Side-chain swaps in a nanobody designed against a putative pterin-4-alpha-carbinolamine dehydratase

The target is a putative pterin-4-alpha-carbinolamine dehydratase from an Actinomycetes bacterium.

Target sequence: MRPQLLTAIELPSQLALIPQWDSNGISISRNFHASSFPAVISWVVSIATESERVDHHPDLDIRWTTLHVILSSHDLGGLTQRDIDLAITIDLICR

Starting nanobody (VHH), numbered sequentially along the chain: QVQLVESGGGLVQAGGSLRLSCAASGRIGIILAMAWFRQAPGKEREFVAAVDNEGNTDYADSVKGRFTISRDNAKNTVFLQMNSLKPEDTAVYYCAAYVRVRVGGRYELRTYWGQGTQVTVSS

Modelled complex:
Amino acid sequence: MRPQLLTAIELPSQLALIPQWDSNGISISRNFHASSFPAVISWVVSIATESERVDHHPDLDIRWTTLHVILSSHDLGGLTQRDIDLAITIDLICR
Amino acid sequence: QVQLVESGGGLVQAGGSLRLSCAASGRIGIILAMAWFRQAPGKEREFVAAVDNEGNTDYADSVKGRFTISRDNAKNTVFLQMNSLKPEDTAVYYCAAYVRVRVGGRYELRTYWGQGTQVTVSS
């Protein structure tokens, strides 16, 4: 089935699953802080692998030991279940 | 910009009832949804119930049939009627509002939280 934008009633329960992510209603984002630059690169490789598996890709910005991640369903102009699901996975990867 | 104030918490015997309220004030955009969350000692905050601007509701499985969320006609106050209370319902209850605001010609979502109200259910 095609992904659909999250509805207003879905926002509270879905965003609650990713409480450390910032949302502006169009995208969600989070900064992750690693112990070293190679650790950040390791995270990025893991995120890339999962992104390919689910065919949904975040924007990634690396600043030394900080990884900034942005997720959105750009083709629909907002957030879908795919954004929430991948954010949960990324939280687990970047522990 | 938006201030949320919870009230109605307290101590109640198991099987009893409480009614929580949450009033939003300040420079309010369009409130898409309001929700109740709770956090028990040593646990993560969890979703309890939500109501959107069309009157649709959503509930956590643990409270379905016992709790009812509603809002007044002004759409800036939300209530949580809690019946058949159990000791497991003991927590700090937080109100949240999901507000659409206009920023630089775009609409954005902002989430606001209250400071919480304590609910204690004794056995």

All structures and binding effects described here come from computer modelling, and none has been measured.

With A35Y/E108D applied to the starting design, the initial baseline, predicted binding is sharply reduced. In the baseline, A35 in CDR1 rests against target P12, in a helix, and E108 in CDR3 lies against target N24, in a loop. The mutant cannot be placed reliably on the target. Tyrosine probably needs more room than the proline ring leaves, although the shorter reach of aspartate could also contribute. Both swaps are dropped.

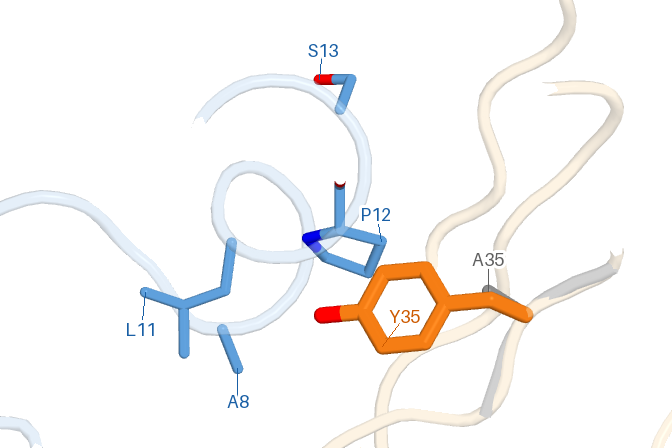
A35Y, overlaid on the baseline pose, is shown near target A8, L11, P12 and S13, with the old side chain gray, the new one orange and target residues blue. The close-ups each come from a single predicted structure, whose polar contacts are dashed; the text follows the consensus of the predictions, so the two can differ.

For N53D/L109I, modelled binding improves on the baseline. Position 53 in CDR2 makes no consistent target contact as either residue. In CDR3, L109 sits against target L11, N24 and G25 and forms a main-chain hydrogen bond with N24, while I109 keeps that bond and the packing on L11 and G25. Elsewhere, binder R106 gains contact with target I26, A33 largely leaves target P12, and Y98 leaves target L15. Beta-branched isoleucine may steady the backbone that bonds to the target loop, but the added charge at 53 cannot be excluded as a cause. This mutant becomes the baseline.

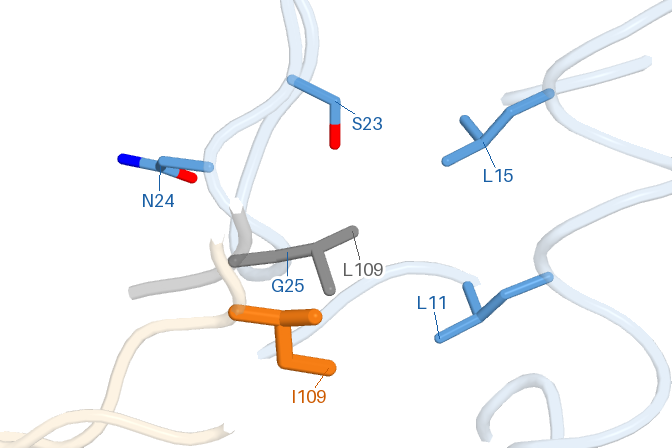
L109I is shown with target L11, L15, S23, N24 and G25.

The predicted effect of Y98W/R106G on target engagement is a large loss. Both sites are in CDR3, where Y98 contacts target P12 and R106 contacts target I26, and the mutant has no dependable binding pose. Aromatic rings pair well with proline, but the larger indole may not fit the space that tyrosine occupies. Glycine could also make the binder loop too flexible. The baseline is retained.

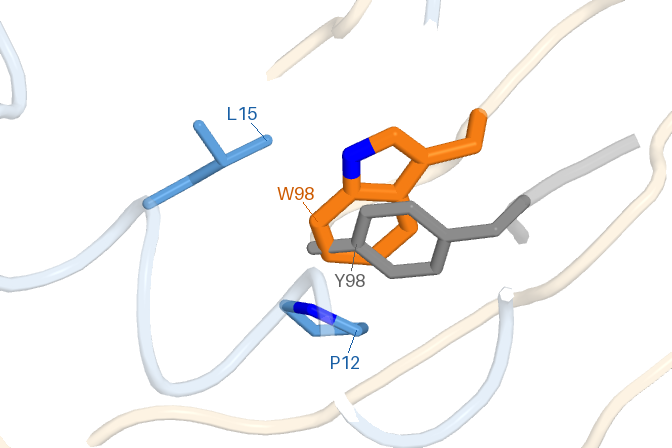
Y98W is shown beside target P12 and L15.

In the N56S/Y98S/I109S mutant, predicted recognition of the target is much poorer. The baseline has N56 of CDR2 against target I9, Y98 against target P12, and I109 against target L11 and G25. The model settles on no arrangement for the mutant. Serine is small and polar, so the likely cost is lost cover for these nonpolar patches, though the share due to each swap is unknown. None is kept.

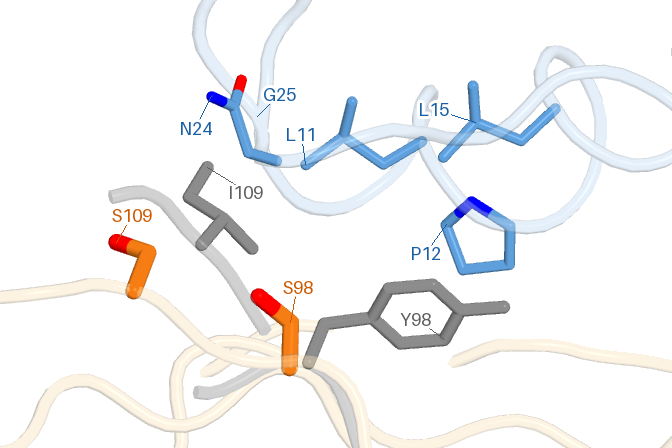
I109S and Y98S, overlaid on the baseline pose, are shown with target L11, P12, L15, N24 and G25.

L32F/I109T is predicted to destabilize the complex severely. L32 in CDR1 only grazes target A8, while I109 supplies packing and the main-chain bond to target N24. No trustworthy pose emerges for the mutant. Threonine retains the branching of isoleucine but is shorter and carries a hydroxyl, which suggests, as serine does, that polarity is unwelcome beside target L11 and G25. The bulk of phenylalanine at 32 is another possible cause. The baseline stands.

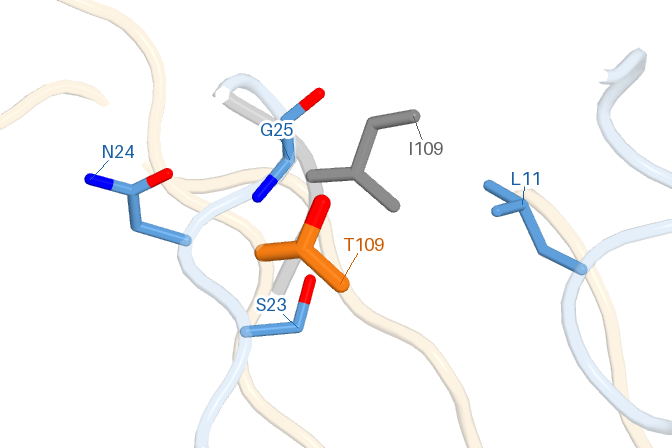
I109T is shown with target L11, S23, N24 and G25.

Relative to the baseline, N56T/D58Y greatly weakens the predicted association. Both CDR2 residues lie against target I9, and D58 also hydrogen-bonds to target S13. The placement of the mutant is uncertain. Tyrosine can form hydrogen bonds, but its hydroxyl sits much farther from the backbone than the aspartate carboxylate and would probably overshoot S13. The effect of threonine cannot be separated from this, and both swaps are discarded.

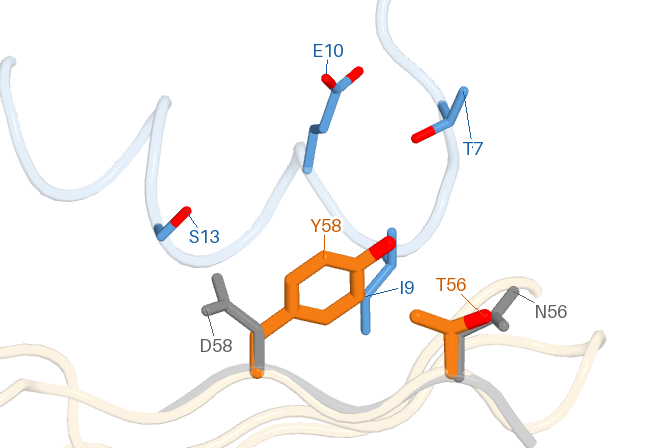
D58Y and N56T, overlaid on the baseline pose, are shown with target T7, I9, E10 and S13.

With A33V/N56Q/Y107D applied, predicted binding is enhanced. A33 in CDR1 only brushes target A8 and P12, whereas V33 fits against A8, I9 and P12. Q56 keeps the contact that asparagine makes with target I9, and position 107 in CDR3 remains marginal to target I26. Binder L32 now meets target A8 properly, while the contacts of F37 with target A16, D52 with target A8 and I109 with target L11 are lost. The added methyl groups of valine plausibly fill a small nonpolar gap along the helix, although no mutant tests this swap alone. All three swaps enter the baseline.

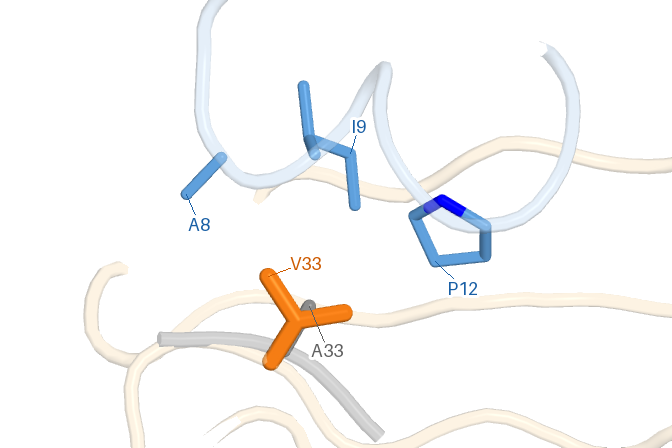
A33V is shown with target A8, I9 and P12.

For V51S/D52I, modelled binding deteriorates markedly. In CDR2, V51 has only a glancing contact with target I9, while D52 rests against it. The mutant yields no reliable complex. An isoleucine might seem a natural partner for I9, but its branched shape may crowd the helix, and serine at 51 may weaken the nonpolar support beneath CDR2. The baseline is unchanged.

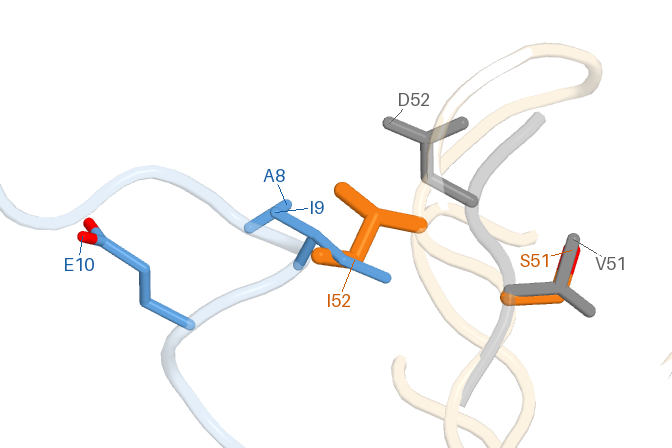
D52I and V51S, overlaid on the baseline pose, are shown with target A8, I9 and E10.

The computed effect of L32V/A50F/R106Y is a steep fall in target engagement. In the baseline, L32 contacts target A8, A50 in CDR2 contacts target P12, and R106 contacts target I26. No convincing pose is found for the mutant. Because even a methyl group at 50 reaches the proline, a phenyl ring there would probably push the helix away, though the other swaps may add to the loss. None is carried forward.

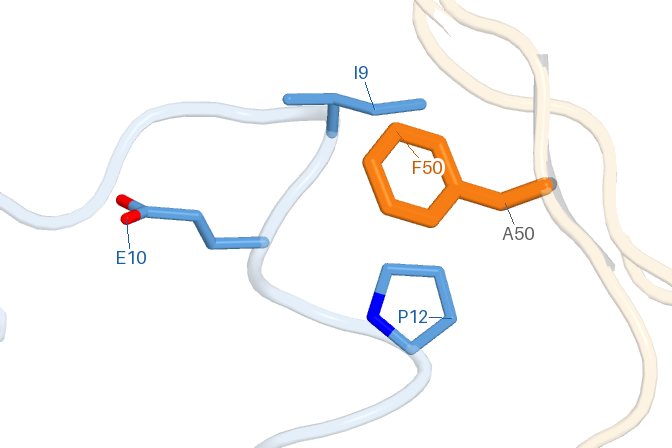
A50F, overlaid on the baseline pose, is shown with target I9, E10 and P12.

In the Q56V/D58L/Y98W mutant, recognition of the target is predicted to be far poorer. Q56 and D58 both touch target I9 in the baseline, and Y98 touches target P12. The mutant has no well-defined position on the target. Leucine is close to aspartate in shape but cannot hydrogen-bond to target S13, and tryptophan again adds bulk beside the proline. Greater hydrophobicity alone does not appear to help on this helix, and the baseline is kept.

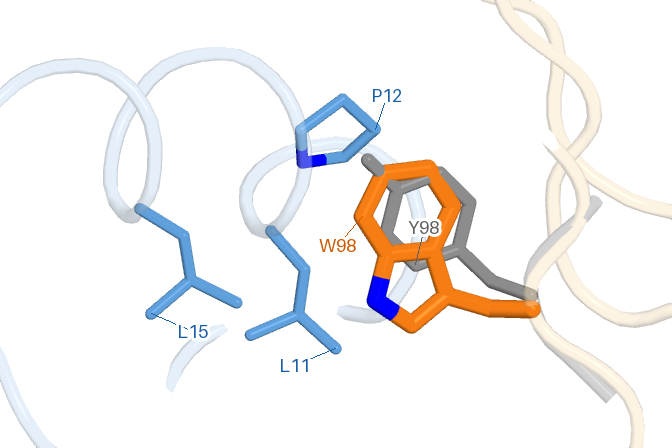
Y98W, overlaid on the baseline pose, is shown with target L11, P12 and L15.

V33L/D52G/Y98W strongly destabilizes the modelled complex. The baseline has V33 against target A8, I9 and P12, D52 against I9, and Y98 against P12, but the mutant adopts a different pose. L33 now meets target L92, G52 has no persistent partner, and W98 lies against target I88, T89 and L92, with a hydrogen bond to T89. The larger side chains at 33 and 98 may no longer fit around P12, and the new contacts evidently do not make up for the old ones. The swaps are dropped.

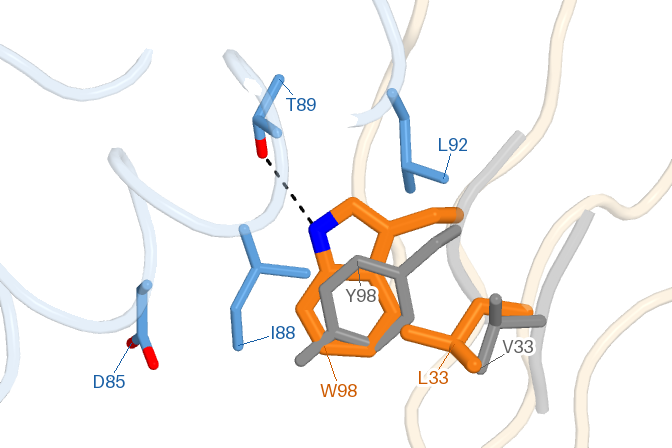
Y98W and V33L are shown with target D85, I88, T89 and L92, with the baseline binder overlaid on the new pose.

Relative to the baseline, L32M/D58V weakens the predicted association by a wide margin. L32 contacts target A8, and D58 both contacts target I9 and bonds to target S13. The model cannot position the mutant with confidence. Leucine to methionine is usually a mild change, so suspicion falls mainly on valine, which offers the serine hydroxyl no partner. Neither swap is retained.

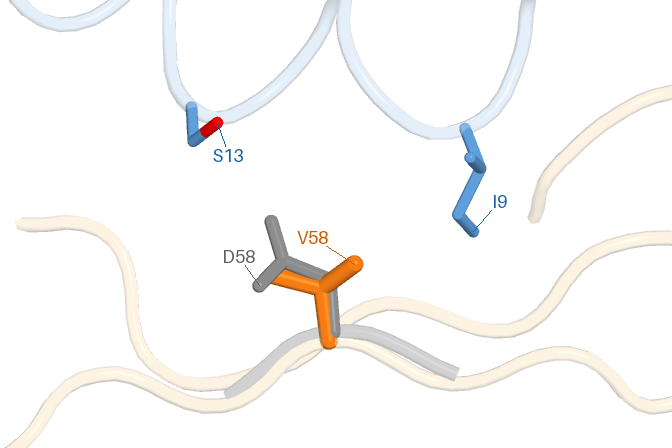
D58V is shown beside target I9 and S13.

With V33Y/A50K applied, predicted binding is greatly reduced. V33 and A50 both meet target P12 in the baseline, with V33 also reaching target A8 and I9, and the mutant has no credible pose. Both replacements are much larger, and lysine brings a charge to a nonpolar contact. The result is consistent with a snug space around the proline that admits only compact residues at these positions. The baseline stays.

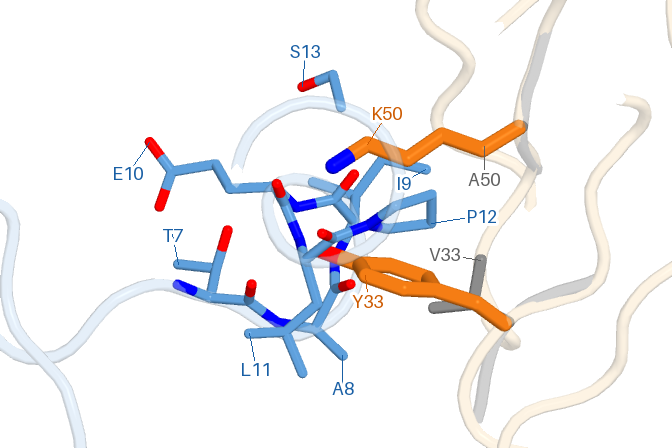
V33Y and A50K, overlaid on the baseline pose, are shown along target residues T7 to S13.

For Q56L/D58F/Y98V, computed binding deteriorates sharply. The swaps alter the contacts of Q56 and D58 with target I9 and of Y98 with target P12, and no dependable arrangement results. Phenylalanine cannot reproduce the hydrogen bond to target S13, and valine lacks the broad ring that tyrosine offers the proline. Either loss could outweigh any packing that leucine adds at 56. The mutant is set aside.

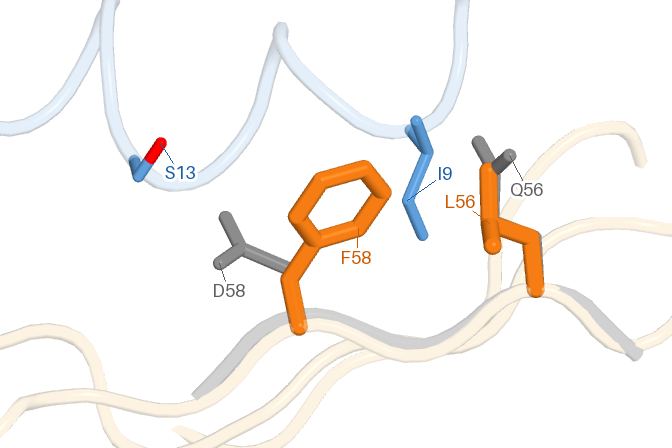
D58F and Q56L, overlaid on the baseline pose, are shown with target I9 and S13.

The predicted effect of R106E/E108T/I109V is reduced target engagement, though the loss is moderate. R106 contacts target I26, whereas E106 has no lasting contact. E108 lies against target N24 and hydrogen-bonds to it, whereas T108 contacts I26 instead. V109 preserves both the main-chain bond to N24 and the packing on target G25. The loss may therefore stem from the shorter reach of threonine at 108 or the charge reversal at 106, although the smaller valine is not cleared. The baseline is retained.

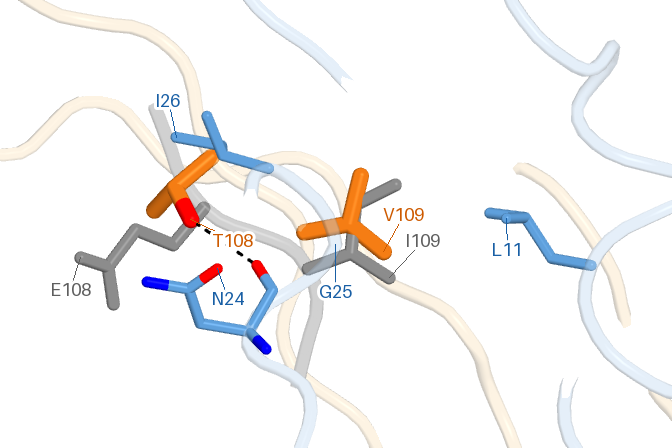
I109V and E108T are shown with target L11, N24, G25 and I26.

In the D52M/D58M mutant, modelled recognition of the target is much poorer. Both aspartates contact target I9 in the baseline, and D58 also bonds to target S13. The mutant cannot be placed reliably. Methionine is longer, more flexible and a poor hydrogen-bond acceptor, so it is unlikely to hold this edge of the interface as the short carboxylates do. Both swaps are discarded.

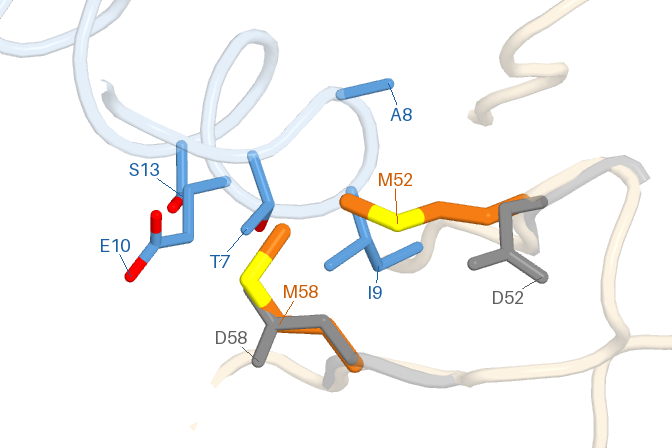
D58M and D52M, overlaid on the baseline pose, are shown with target T7, A8, I9, E10 and S13.

D58L/Y98I is expected to destabilize the complex substantially. The mutant gives up the carboxylate that bonds to target S13 and the ring that meets target P12, and its pose is unresolved. Every replacement tried at either position accompanies a large predicted loss, which suggests that both residues matter, although neither is ever changed alone. The baseline stands.

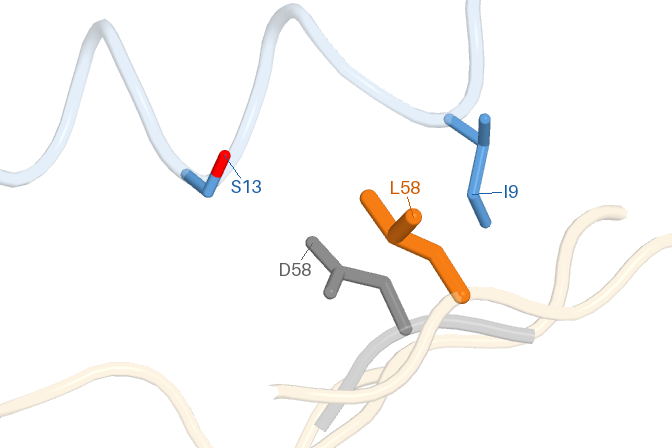
D58L is shown beside target I9 and S13.

Relative to the baseline, R100Q/R106S strengthens the predicted association. Position 100 in CDR3 has no consistent target contact before or after, and S106 only skims target I26, which R106 lies against. These contacts do not explain the gain. Removing two long, positively charged side chains may alter the shape or electrostatics of CDR3, and the arginine contact with I26 appears dispensable. Both swaps are kept.

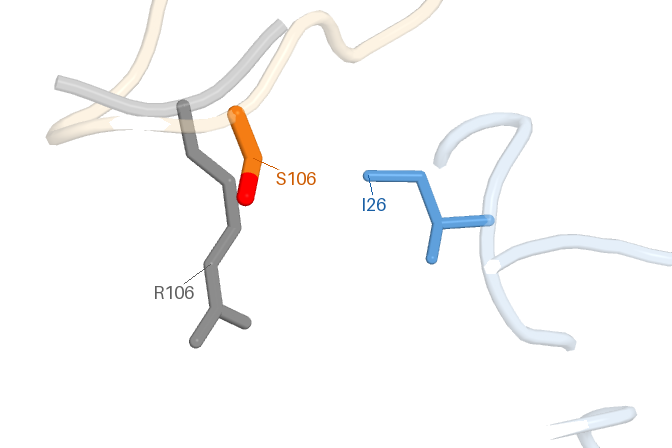
R106S is shown beside target I26.

This last baseline, A33V/N53D/N56Q/R100Q/R106S/Y107D/L109I, is the best design overall. Its interface is modelled with confidence, and its predicted binding is far better than that of the starting design.

Final sequence: QVQLVESGGGLVQAGGSLRLSCAASGRIGIILVMAWFRQAPGKEREFVAAVDDEGQTDYADSVKGRFTISRDNAKNTVFLQMNSLKPEDTAVYYCAAYVQVRVGGSDEIRTYWGQGTQVTVSS

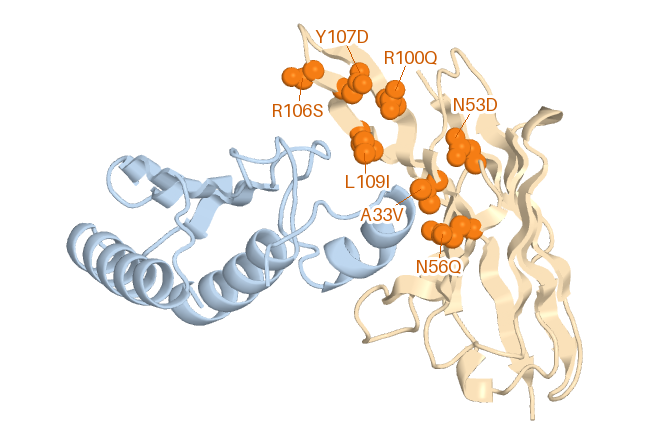
The whole final complex is shown with the target pale blue, the binder pale orange and the side chains that differ from the start as orange spheres.

The predictions favor a binder that closely surrounds target P12 and the neighbouring helix residues A8, I9 and S13, though position-by-position preferences are inferred from combined swaps. Around the proline, they favor compact nonpolar residues at binder positions 33, 35 and 50 (valine, alanine and alanine), together with the aromatic rings of Y98 and of framework F37 and F47, the latter two untested by swaps. Along the helix, they favor L32 against target A8 and short aspartates at 52 and 58 against target I9, with D58 hydrogen-bonded to target S13.

At the target loop from N24 to I26, the predictions favor the reach of glutamate at binder position 108 and a nonpolar residue at 109, preferably isoleucine, whose backbone bonds to target N24. Neutral polar residues at 100 and 106 are favored as a pair, for reasons that remain unclear. The changes to avoid are bulky side chains at 33, 35 or 50, loss of the aspartates at 52 or 58, larger or smaller substitutes for Y98, and small polar residues at 109.